The surface of peptide deformylase that this binder covers is a groove with greasy patches and a strongly basic rim. Peptide deformylase is the bacterial enzyme that removes the formyl group from the first methionine of new proteins.

Target sequence: MPAQTILQYPHPVLKKVCHTVTAIDEAIRGLIDDLIETMREGPGSVGVAAPQIGVTLRVCVIDVSGSRHGKDNNHGLLLMVNPEIVDRSGNAVMREGCMSVPDYTGDVERSTEVRVRFLDGADGSEREITASGFEAVAIQHEMDHLDGILFLDRIVSIKTGLFRRKNYK

Starting binder sequence: FFDDDDDDEDDEEFNSELYDAFMEYYKNGTSILEILEIFKELLSSPDFIIFFFVIKNYLEKKLGIKLAKL

The predicted pose of the binder on its target:
Amino acid sequence: MPAQTILQYPHPVLKKVCHTVTAIDEAIRGLIDDLIETMREGPGSVGVAAPQIGVTLRVCVIDVSGSRHGKDNNHGLLLMVNPEIVDRSGNAVMREGCMSVPDYTGDVERSTEVRVRFLDGADGSEREITASGFEAVAIQHEMDHLDGILFLDRIVSIKTGLFRRKNYK
Amino acid sequence: FFDDDDDDEDDEEFNSELYDAFMEYYKNGTSILEILEIFKELLSSPDFIIFFFVIKNYLEKKLGIKLAKL
Repeated sequence: MPAQTILQYPHPVLKKVCHTVTAIDEAIRGLIDDLIETMREGPGSVGVAAPQIGVTLRVCVIDVSGSRHGKDNNHGLLLMVNPEIVDRSGNAVMREGCMSVPDYTGDVERSTEVRVRFLDGADGSEREITASGFEAVAIQHEMDHLDGILFLDRIVSIKTGLFRRKNYK
Repeated sequence: FFDDDDDDEDDEEFNSELYDAFMEYYKNGTSILEILEIFKELLSSPDFIIFFFVIKNYLEKKLGIKLAKL
């Protein structure tokens, strides 16, 4: 219910590989609620993964529908439990930022289309979607967190692909 | 993940001059640990932490060097 504190690099949990969820019970539903609230409270946030709030389980939430780059191409609020990318295509470089690496952004290359299979956190049903563009980037970013991978691990150039935010508040 | 809707000036490149300085020391034979101590003293703590992260990944992947825990 209340927004949770976002853990920041170099906190070691951010580099851990998260564990598969075995059942969507009341604890998992509470985790999903915490993730949603944390995402909604974060300025500009369009996704949060469980390890960012200290929980090493394969759960993330994504909602690009209210964002500048995602508003015209999205699936709304996605509650992903045990997500798996089963197909991907395309490549593009996009500027990424993360609440766990405040004040910095980086140019990262991602697939522009992904097909993702997951358990829906709302009802436990198996879902499979094809996401593209900004939503696809968001999904890949959040799924990386579940494997202990930060956008810093994927910047296209350590010399020219990392930026300090000037006026972020 | 967030969508940056900042309408102010573009973000500033963080690493360009740092990378060039690091590589100049390295090419002149300064040990990597010594270079990192120099940078630790010159940079603010957050800037050093982020720079170390990205340079460590570069050194491990491209040069095959593994850095000890600092």

The binder is a 70-residue miniprotein that meets the target with three elements. Its N-terminal loop starts beside target residues Val46, Phe134 and His141, and its many acidic residues then run past target Arg95, Arg165 and Lys166. Helix 1 lies along the target's Ile158 to Arg164 stretch. Helix 3 covers target Tyr9, Tyr104, Leu152 and Ile155. Every structure here is computed, and every binding effect is a computational prediction, not a measurement. The starting binder is the first current lead.

## Design 1: F1M/E12D

With F1M/E12D, the binder is predicted to bind the target just as tightly, so the starting binder remains the current lead. Residue 1 opens the N-terminal loop, where Phe1 sits among target Val46, Phe134, Val137 and His141. Met1 keeps all of those contacts, probably because it is also large and greasy. Residue 12 ends the loop. Asp12 keeps the backbone hydrogen bond with target Arg164 and adds a salt bridge with target Lys166, with no predicted benefit.

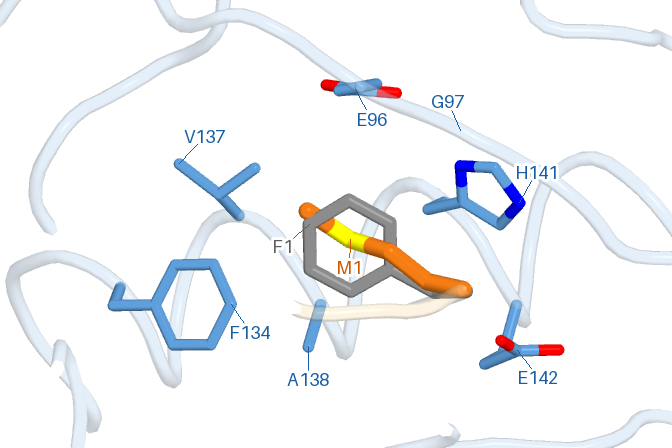
F1M beside target residues Glu96, Phe134, Val137 and His141, with the old side chain gray, the new one orange and the target's residues blue. Dashes in these pictures mark polar contacts in a single prediction; only those that persist from model to model count as bonds in the text.

## Design 2: D6S/E12H

In the event of D6S/E12H, predicted affinity for the target will probably stay put, and the current lead is unchanged. Loop residue Asp6 only grazes target Asn167, and Ser6 does little more, so the lost charge probably had no close partner. At the loop's end, His12 keeps the backbone hydrogen bond with target Arg164 and rests against target Lys166. In helix 1, Asn15 and Ser16 gain small contacts with target Leu162 and Lys159.

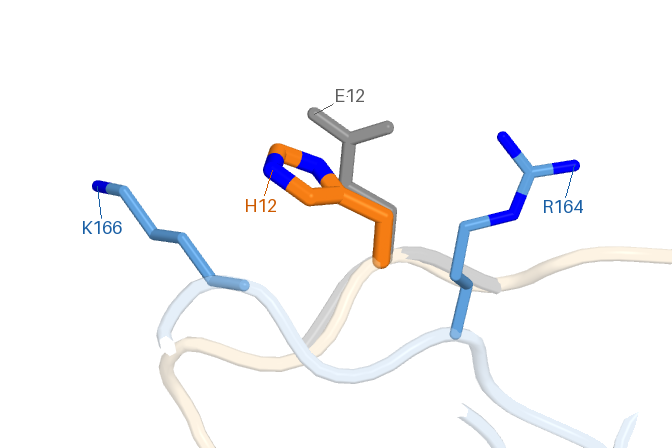
E12H near target residues Arg164 and Lys166.

## Design 3: D3N/D11E

Binding to the target is what is examined for the D3N/D11E variant, and the predicted result is parity with the current lead, which stays in place. Loop residue Asp3 hydrogen-bonds with target Gly44, Ser67, Arg68 and His69. Asn3 loses all of these and keeps only its contact with target Phe134. Further along the loop, Glu11 retains the salt bridge with target Arg95 and the hydrogen bond to target Thr105, as expected when the charge is conserved. The contacts don't explain why the losses at residue 3 carry no predicted cost.

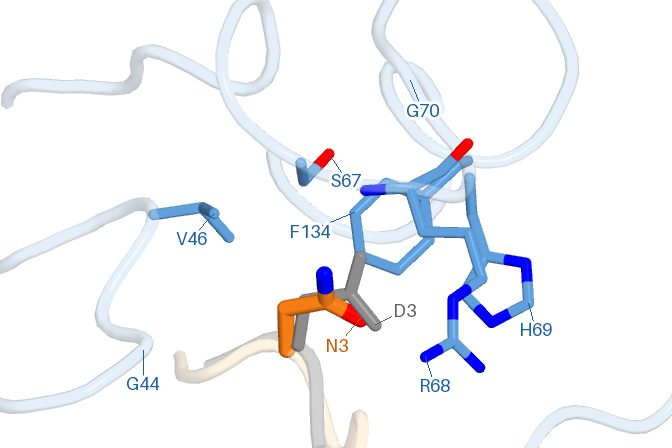
D3N near target residues Gly44, Ser67, His69 and Phe134.

## Design 4: P46K/F53G

Predicted binding to the target after P46K/F53G: improved, tentatively. Both mutations are carried forward in the new current lead. They sit in helix 3. Pro46 scarcely reaches target Tyr104, whereas Lys46 lies against it and forms a salt bridge with target Asp103. Phe53 covers target Tyr9, Leu150, Leu152 and Asp153; Gly53 gives up nearly all of that, and neighboring Asn57 loses its hydrogen bond to target Asp153. The new charge pair is a plausible source of the gain, but the two mutations are not separated.

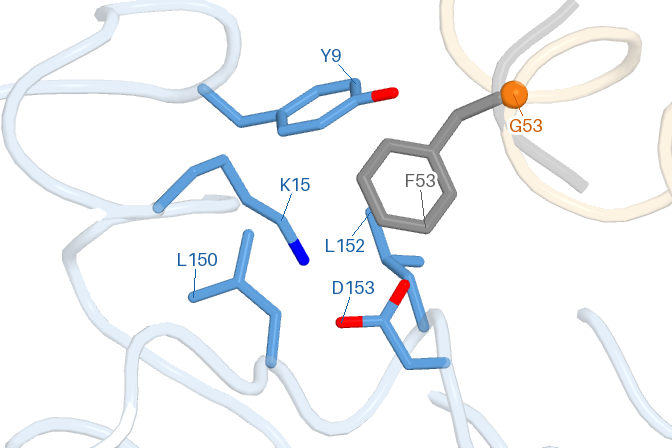
F53G near target residues Tyr9, Leu150, Leu152 and Asp153.

## Design 5: F2L/Y58F

With F2L/Y58F, the binder is predicted to bind the target just as tightly, and the current lead stands. Phe2, in the N-terminal loop, touches target Gly44, Gly97, Cys98 and Arg165. Leu2 keeps the backbone pairing with target Gly97 and the contact with Cys98, but trades Gly44 and Arg165 for target Ser45 and Met99. In helix 3, residue 58 rests on target Ile158 with or without its hydroxyl. Both replacements stay greasy, which probably explains the small effect.

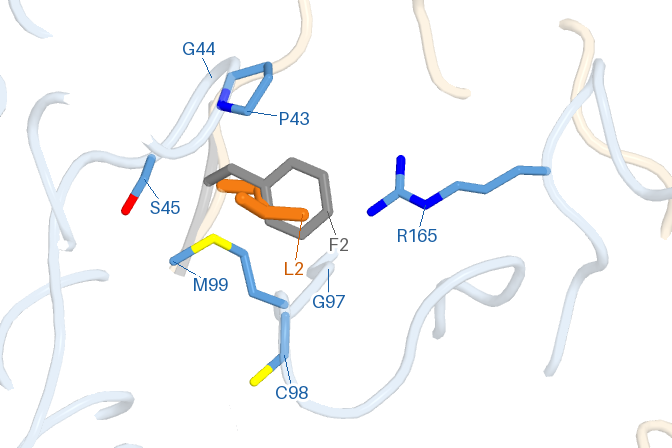
F2L near target residues Ser45, Gly97, Cys98 and Met99.

## Design 6: N15F/S16A

In the event of N15F/S16A, predicted affinity for the target will probably increase by a wide margin. The pair joins the current lead. Both residues are in helix 1. Asn15 hydrogen-bonds to the backbone of target Ile158 and Lys159; Phe15 gives that up and settles against target Tyr104, Leu162, Phe163 and Arg164. Ala16 still touches target Lys159 but loses a backbone hydrogen bond with it. A large aromatic ring probably suits this greasy patch better than a polar amide, though the share owed to Ala16 is unknown.

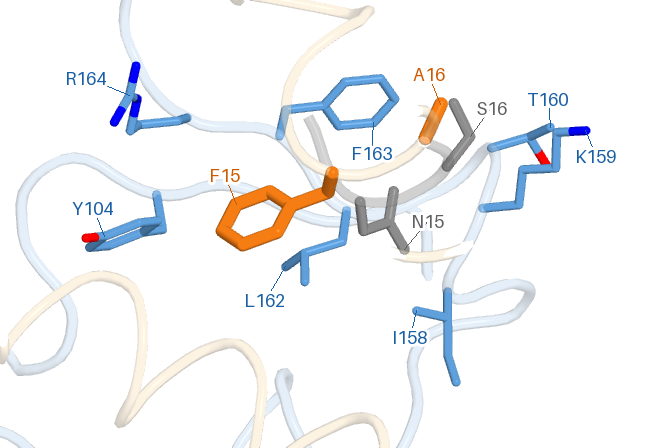
N15F and S16A near target residues Tyr104, Lys159, Leu162 and Phe163.

## Design 7: E12D/F51M

Binding to the target is what is examined for the E12D/F51M variant, and the predicted result is a loss relative to the current lead, which is kept. At the end of the loop, Asp12 touches target Phe163 just as Glu12 does. In helix 3, Phe51 only grazes target Ile158, and Met51 has no lasting contact. Elsewhere, Asp8 loses a backbone hydrogen bond to target Lys166, and Asp47 no longer rests on target Arg164. These modest shifts don't clearly explain the result.

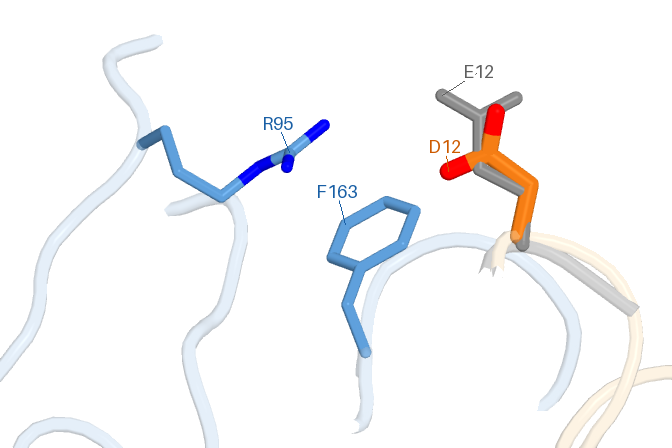
E12D near target residues Arg95 and Phe163.

## Design 8: F1E/E9K

Predicted binding to the target after F1E/E9K: unchanged, tentatively. The current lead remains. At the start of the loop, Glu1 gives up Phe1's contacts with target Phe134 and Val137 and sits near the like-charged target Glu96. It also gains hydrogen bonds to target His141 and to the backbone of target Gly97, which may offset those costs. Lys9, midway along the loop, keeps its backbone pairing with target Lys166 but loses contact with target Arg165 and Asn167.

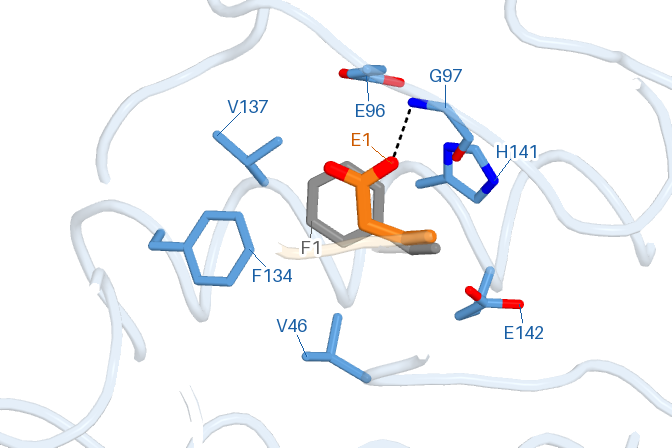
F1E near target residues Glu96, Gly97, Phe134 and His141.

## Design 9: E12A/Y19F

With E12A/Y19F, the binder is predicted to bind the target more tightly, and both mutations enter the current lead. Ala12, at the end of the loop, still touches target Phe163. In helix 1, Phe19 keeps Tyr19's place against target Ile158 and Lys159. The tyrosine hydroxyl has no listed partner, so losing it probably costs little. Phe2 also shifts toward target Thr105 and Arg165, and Asp7 gains a backbone hydrogen bond to target Arg95. Neither mutation can be credited alone.

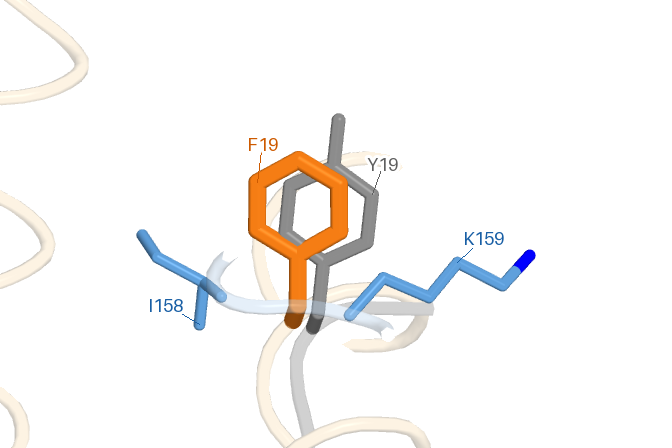
Y19F against target residues Ile158 and Lys159.

## Design 10: D10S/I50H

In the event of D10S/I50H, predicted affinity for the target will probably decrease sharply, so the current lead is retained. Loop residue Asp10 forms a salt bridge with target Arg95 and hydrogen bonds to target Thr105 and the backbone of Lys166. Ser10 keeps only a contact with target Phe163; without a charge, it cannot replace the salt bridge, a likely part of the loss. In helix 3, His50 preserves Ile50's contacts with target Tyr9, Tyr104 and Leu152, though its own effect is not isolated.

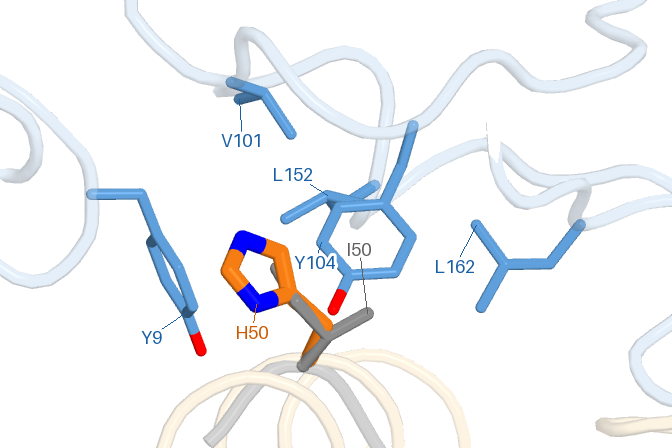
I50H near target residues Tyr9, Tyr104 and Leu152.

## Design 11: D5Y/D11S

Binding to the target is what is examined for the D5Y/D11S variant, and the predicted result is a loss relative to the current lead, which does not change. Both positions are in the acidic loop. Asp5 forms a salt bridge with target Arg68, while Tyr5 only skims Arg68, His69 and Arg165. Asp11 pairs with target Arg164 through both charge and backbone; Ser11 keeps only the backbone bond. Losing two negative charges beside a basic surface probably hurts, and a few new hydrogen bonds elsewhere do not make up for it.

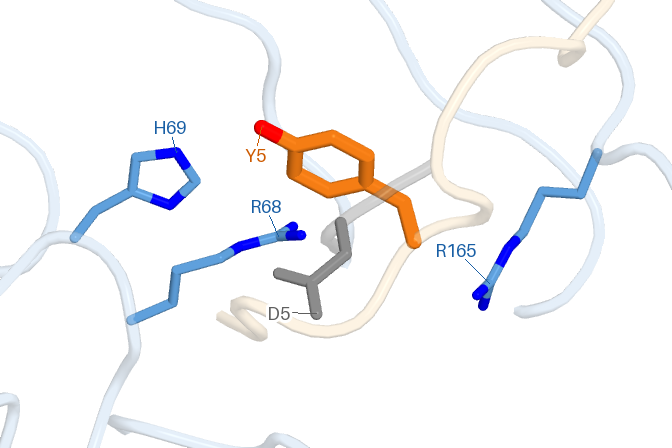
D5Y near target residues Arg68, His69 and Arg165, with the old binder laid onto the new pose.

## Design 12: A16T/K46A

Predicted binding to the target after A16T/K46A: reduced, tentatively. The current lead holds. In helix 1, Thr16 still touches target Lys159 and even gains a hydrogen bond to its backbone. At the start of helix 3, Ala46 loses Lys46's salt bridge with target Asp103 and most of its contact with target Tyr104. The missing charge pair is a likely contributor, although the threonine may matter too.

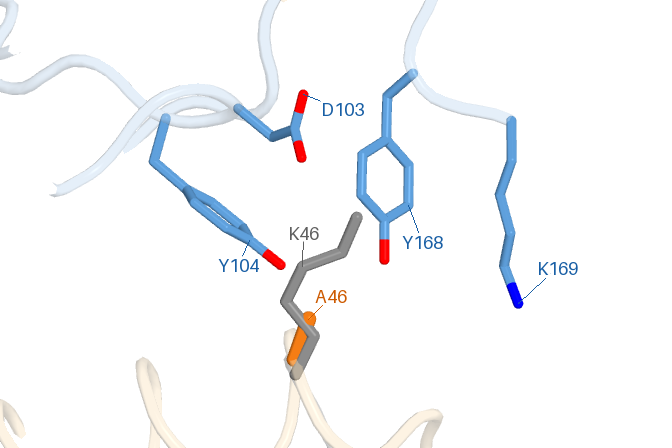
K46A near target residues Asp103, Tyr104 and Tyr168.

## Design 13: D3N/G53H

With D3N/G53H, the binder is predicted to bind the target more tightly, and both mutations are carried forward. In the loop, Asn3 loses the backbone pairing with target Gly44 but keeps its hydrogen bond to target His69 and gains one to the backbone of target Arg95. In helix 3, Gly53 barely meets target Tyr9; His53 hydrogen-bonds to target Tyr9 and Asp153 and lies against Leu152. A side chain that is both polar and aromatic probably suits this mixed site, but the pair is not separated.

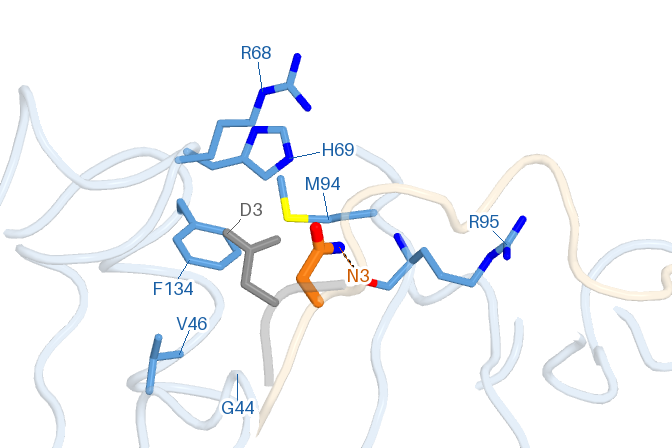
D3N near target residues Gly44, His69, Arg95 and Phe134.

## Design 14: F2K/D10N

In the event of F2K/D10N, predicted affinity for the target will probably decrease, leaving the current lead as it is. Lys2, near the start of the loop, keeps the backbone pairing with target Gly97 but loses contact with Met99 and sits close to the like-charged target Arg165. Asn10 loses the salt bridge with target Arg95 and the hydrogen bond to target Thr105. Both changes make the charge match with the basic rim worse, a probable cause of the loss.

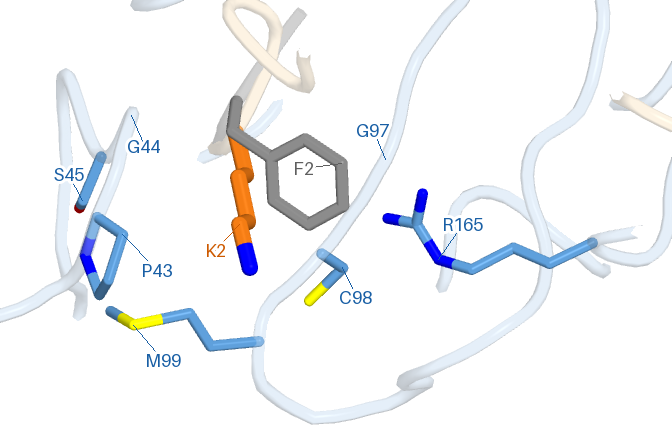
F2K near target residues Gly97, Cys98, Met99 and Arg165.

## Design 15: D4E/F14S

Binding to the target is what is examined for the D4E/F14S variant, and the predicted result is a large loss relative to the current lead, which stays. In the loop, Glu4 keeps the salt bridge with target Arg165 and adds contact with target Thr105. At the start of helix 1, Phe14 rests on target Arg164, while the much smaller Ser14 touches target Phe163 instead. Losing the bulky ring may be the main cost, though the contacts alone hardly explain so large a drop.

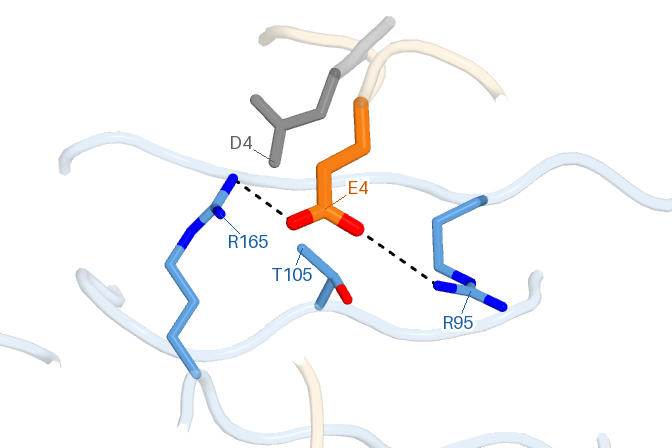
D4E near target residues Arg95, Thr105 and Arg165.

## Design 16: N3D/D10Y

Predicted binding to the target after N3D/D10Y: unchanged, tentatively. The current lead remains in place. Asp3 restores the loop's backbone pairing with target Gly44. Tyr10 loses the salt bridge with target Arg95 but spreads over target Asp103, Tyr104, Phe163 and Arg164, and hydrogen-bonds to target Arg165. This broad aromatic contact may compensate for the missing charge, even as Asp4 loses its salt bridge with Arg165.

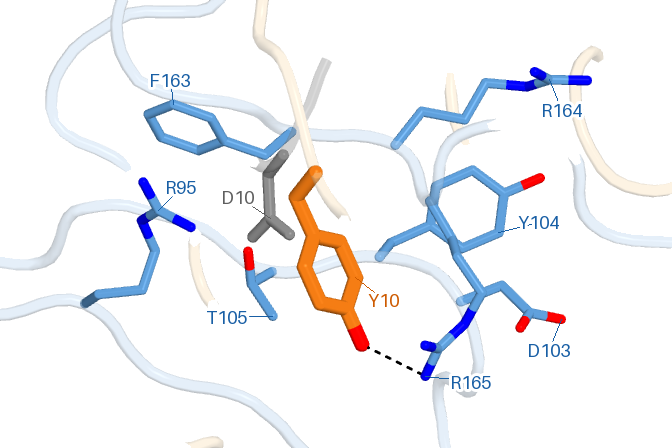
D10Y near target residues Arg95, Tyr104, Phe163 and Arg165.

## Design 17: F14Q/F19M

With F14Q/F19M, the binder is predicted to bind the target far less tightly, and the current lead is kept. Both residues are in helix 1. Gln14 replaces Phe14's contact with target Arg164 by a hydrogen bond to it. Met19 stays on target Ile158 but leaves Lys159. Nearby, Asp11 and Phe15 also lose contact with target Arg164. Replacing two aromatic rings probably weakens this face, but the blame cannot be divided.

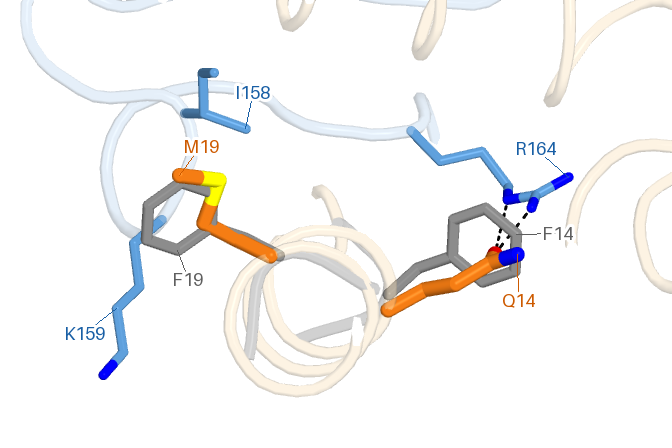
F19M and F14Q near target residues Ile158, Lys159 and Arg164.

## Design 18: A12W/F15R

In the event of A12W/F15R, predicted affinity for the target will probably decrease sharply; the current lead is unaltered. At the end of the loop, the bulky Trp12 loses Ala12's contact with target Phe163 and merely brushes Lys159. In helix 1, Arg15 gains a hydrogen bond to the backbone of target Leu162 but gives up target Tyr104 and Arg164. A charged side chain is probably a poor substitute for a greasy ring here, while the tryptophan's share remains open.

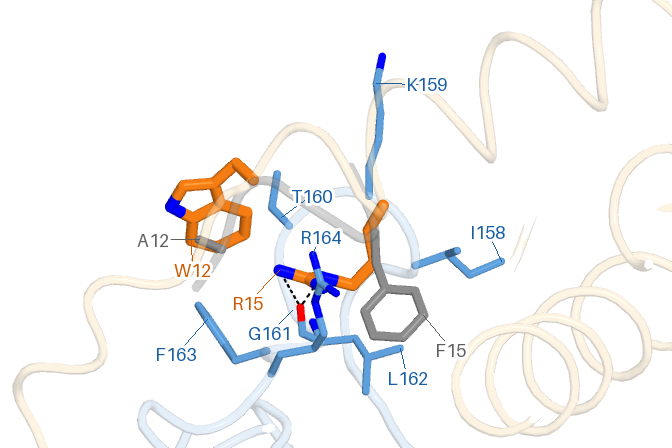
F15R and A12W near target residues Lys159, Leu162, Phe163 and Arg164.

## Design 19: F14L/F19P

Binding to the target is what is examined for the F14L/F19P variant, and the predicted result is a large loss relative to the current lead, which is not replaced. In helix 1, Leu14 is greasy but smaller than Phe14 and hardly reaches target Arg164. Pro19 still touches target Ile158 and Lys159, so its contacts do not account for the drop. Proline generally fits poorly within a helix, which may contribute.

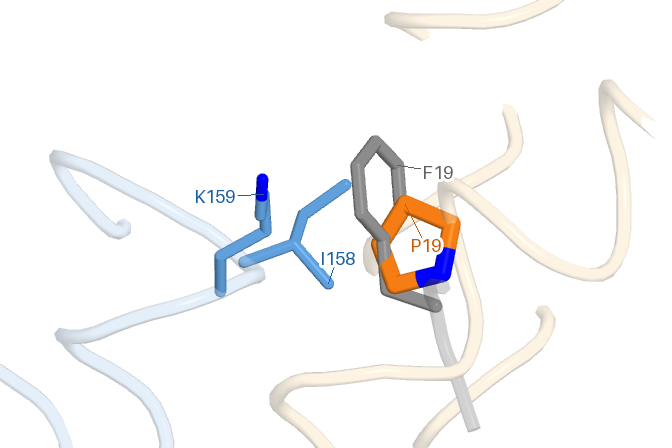
F19P near target residues Ile158 and Lys159.

## The final design

The best design overall is the lead set by D3N/G53H. Relative to the starting binder it carries D3N, E12A, N15F, S16A, Y19F, P46K and F53H, and it is predicted to bind far more tightly.

Final binder sequence: FFNDDDDDEDDAEFFAELFDAFMEYYKNGTSILEILEIFKELLSSKDFIIFFHVIKNYLEKKLGIKLAKL

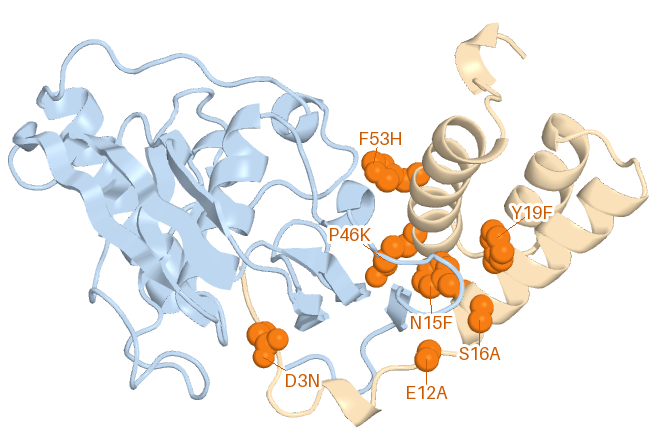
The whole final complex, with the target pale blue, the binder pale orange and the side chains that differ from the start shown as orange spheres.

## What this target wants from a binder

The predictions favor an aromatic face on helix 1. Phe15 suits target Tyr104, Leu162 and Phe163, and arginine there accompanies a large loss. Phe14 is worth keeping: serine, glutamine and leucine all appear in much weaker designs, though always beside another mutation. Phe19 arrives with a gain, while methionine and proline there are tested only alongside changes to Phe14.

The basic rim favors acidic partners. Asp10 faces target Arg95, and serine or asparagine in its place accompanies a loss; tyrosine holds level, perhaps through its wider contact. At residue 11, glutamate is tolerated, while serine appears in a weaker design. Lysine at residue 2, near target Arg165, is best avoided, whereas leucine is acceptable.

On helix 3, Lys46 suits target Asp103, and His53 suits target Tyr9 and Asp153. Small alanines serve well at residues 12 and 16, though neither is tested alone. Residue 1 is forgiving, accepting phenylalanine, methionine or glutamate, and residue 3 works as either aspartate or asparagine.

Most of these mutations come in pairs, so the lessons about single positions remain provisional. The safest reading is to keep the aromatic rings of helix 1 and the acids facing the arginines, and to avoid small polar or positively charged replacements there.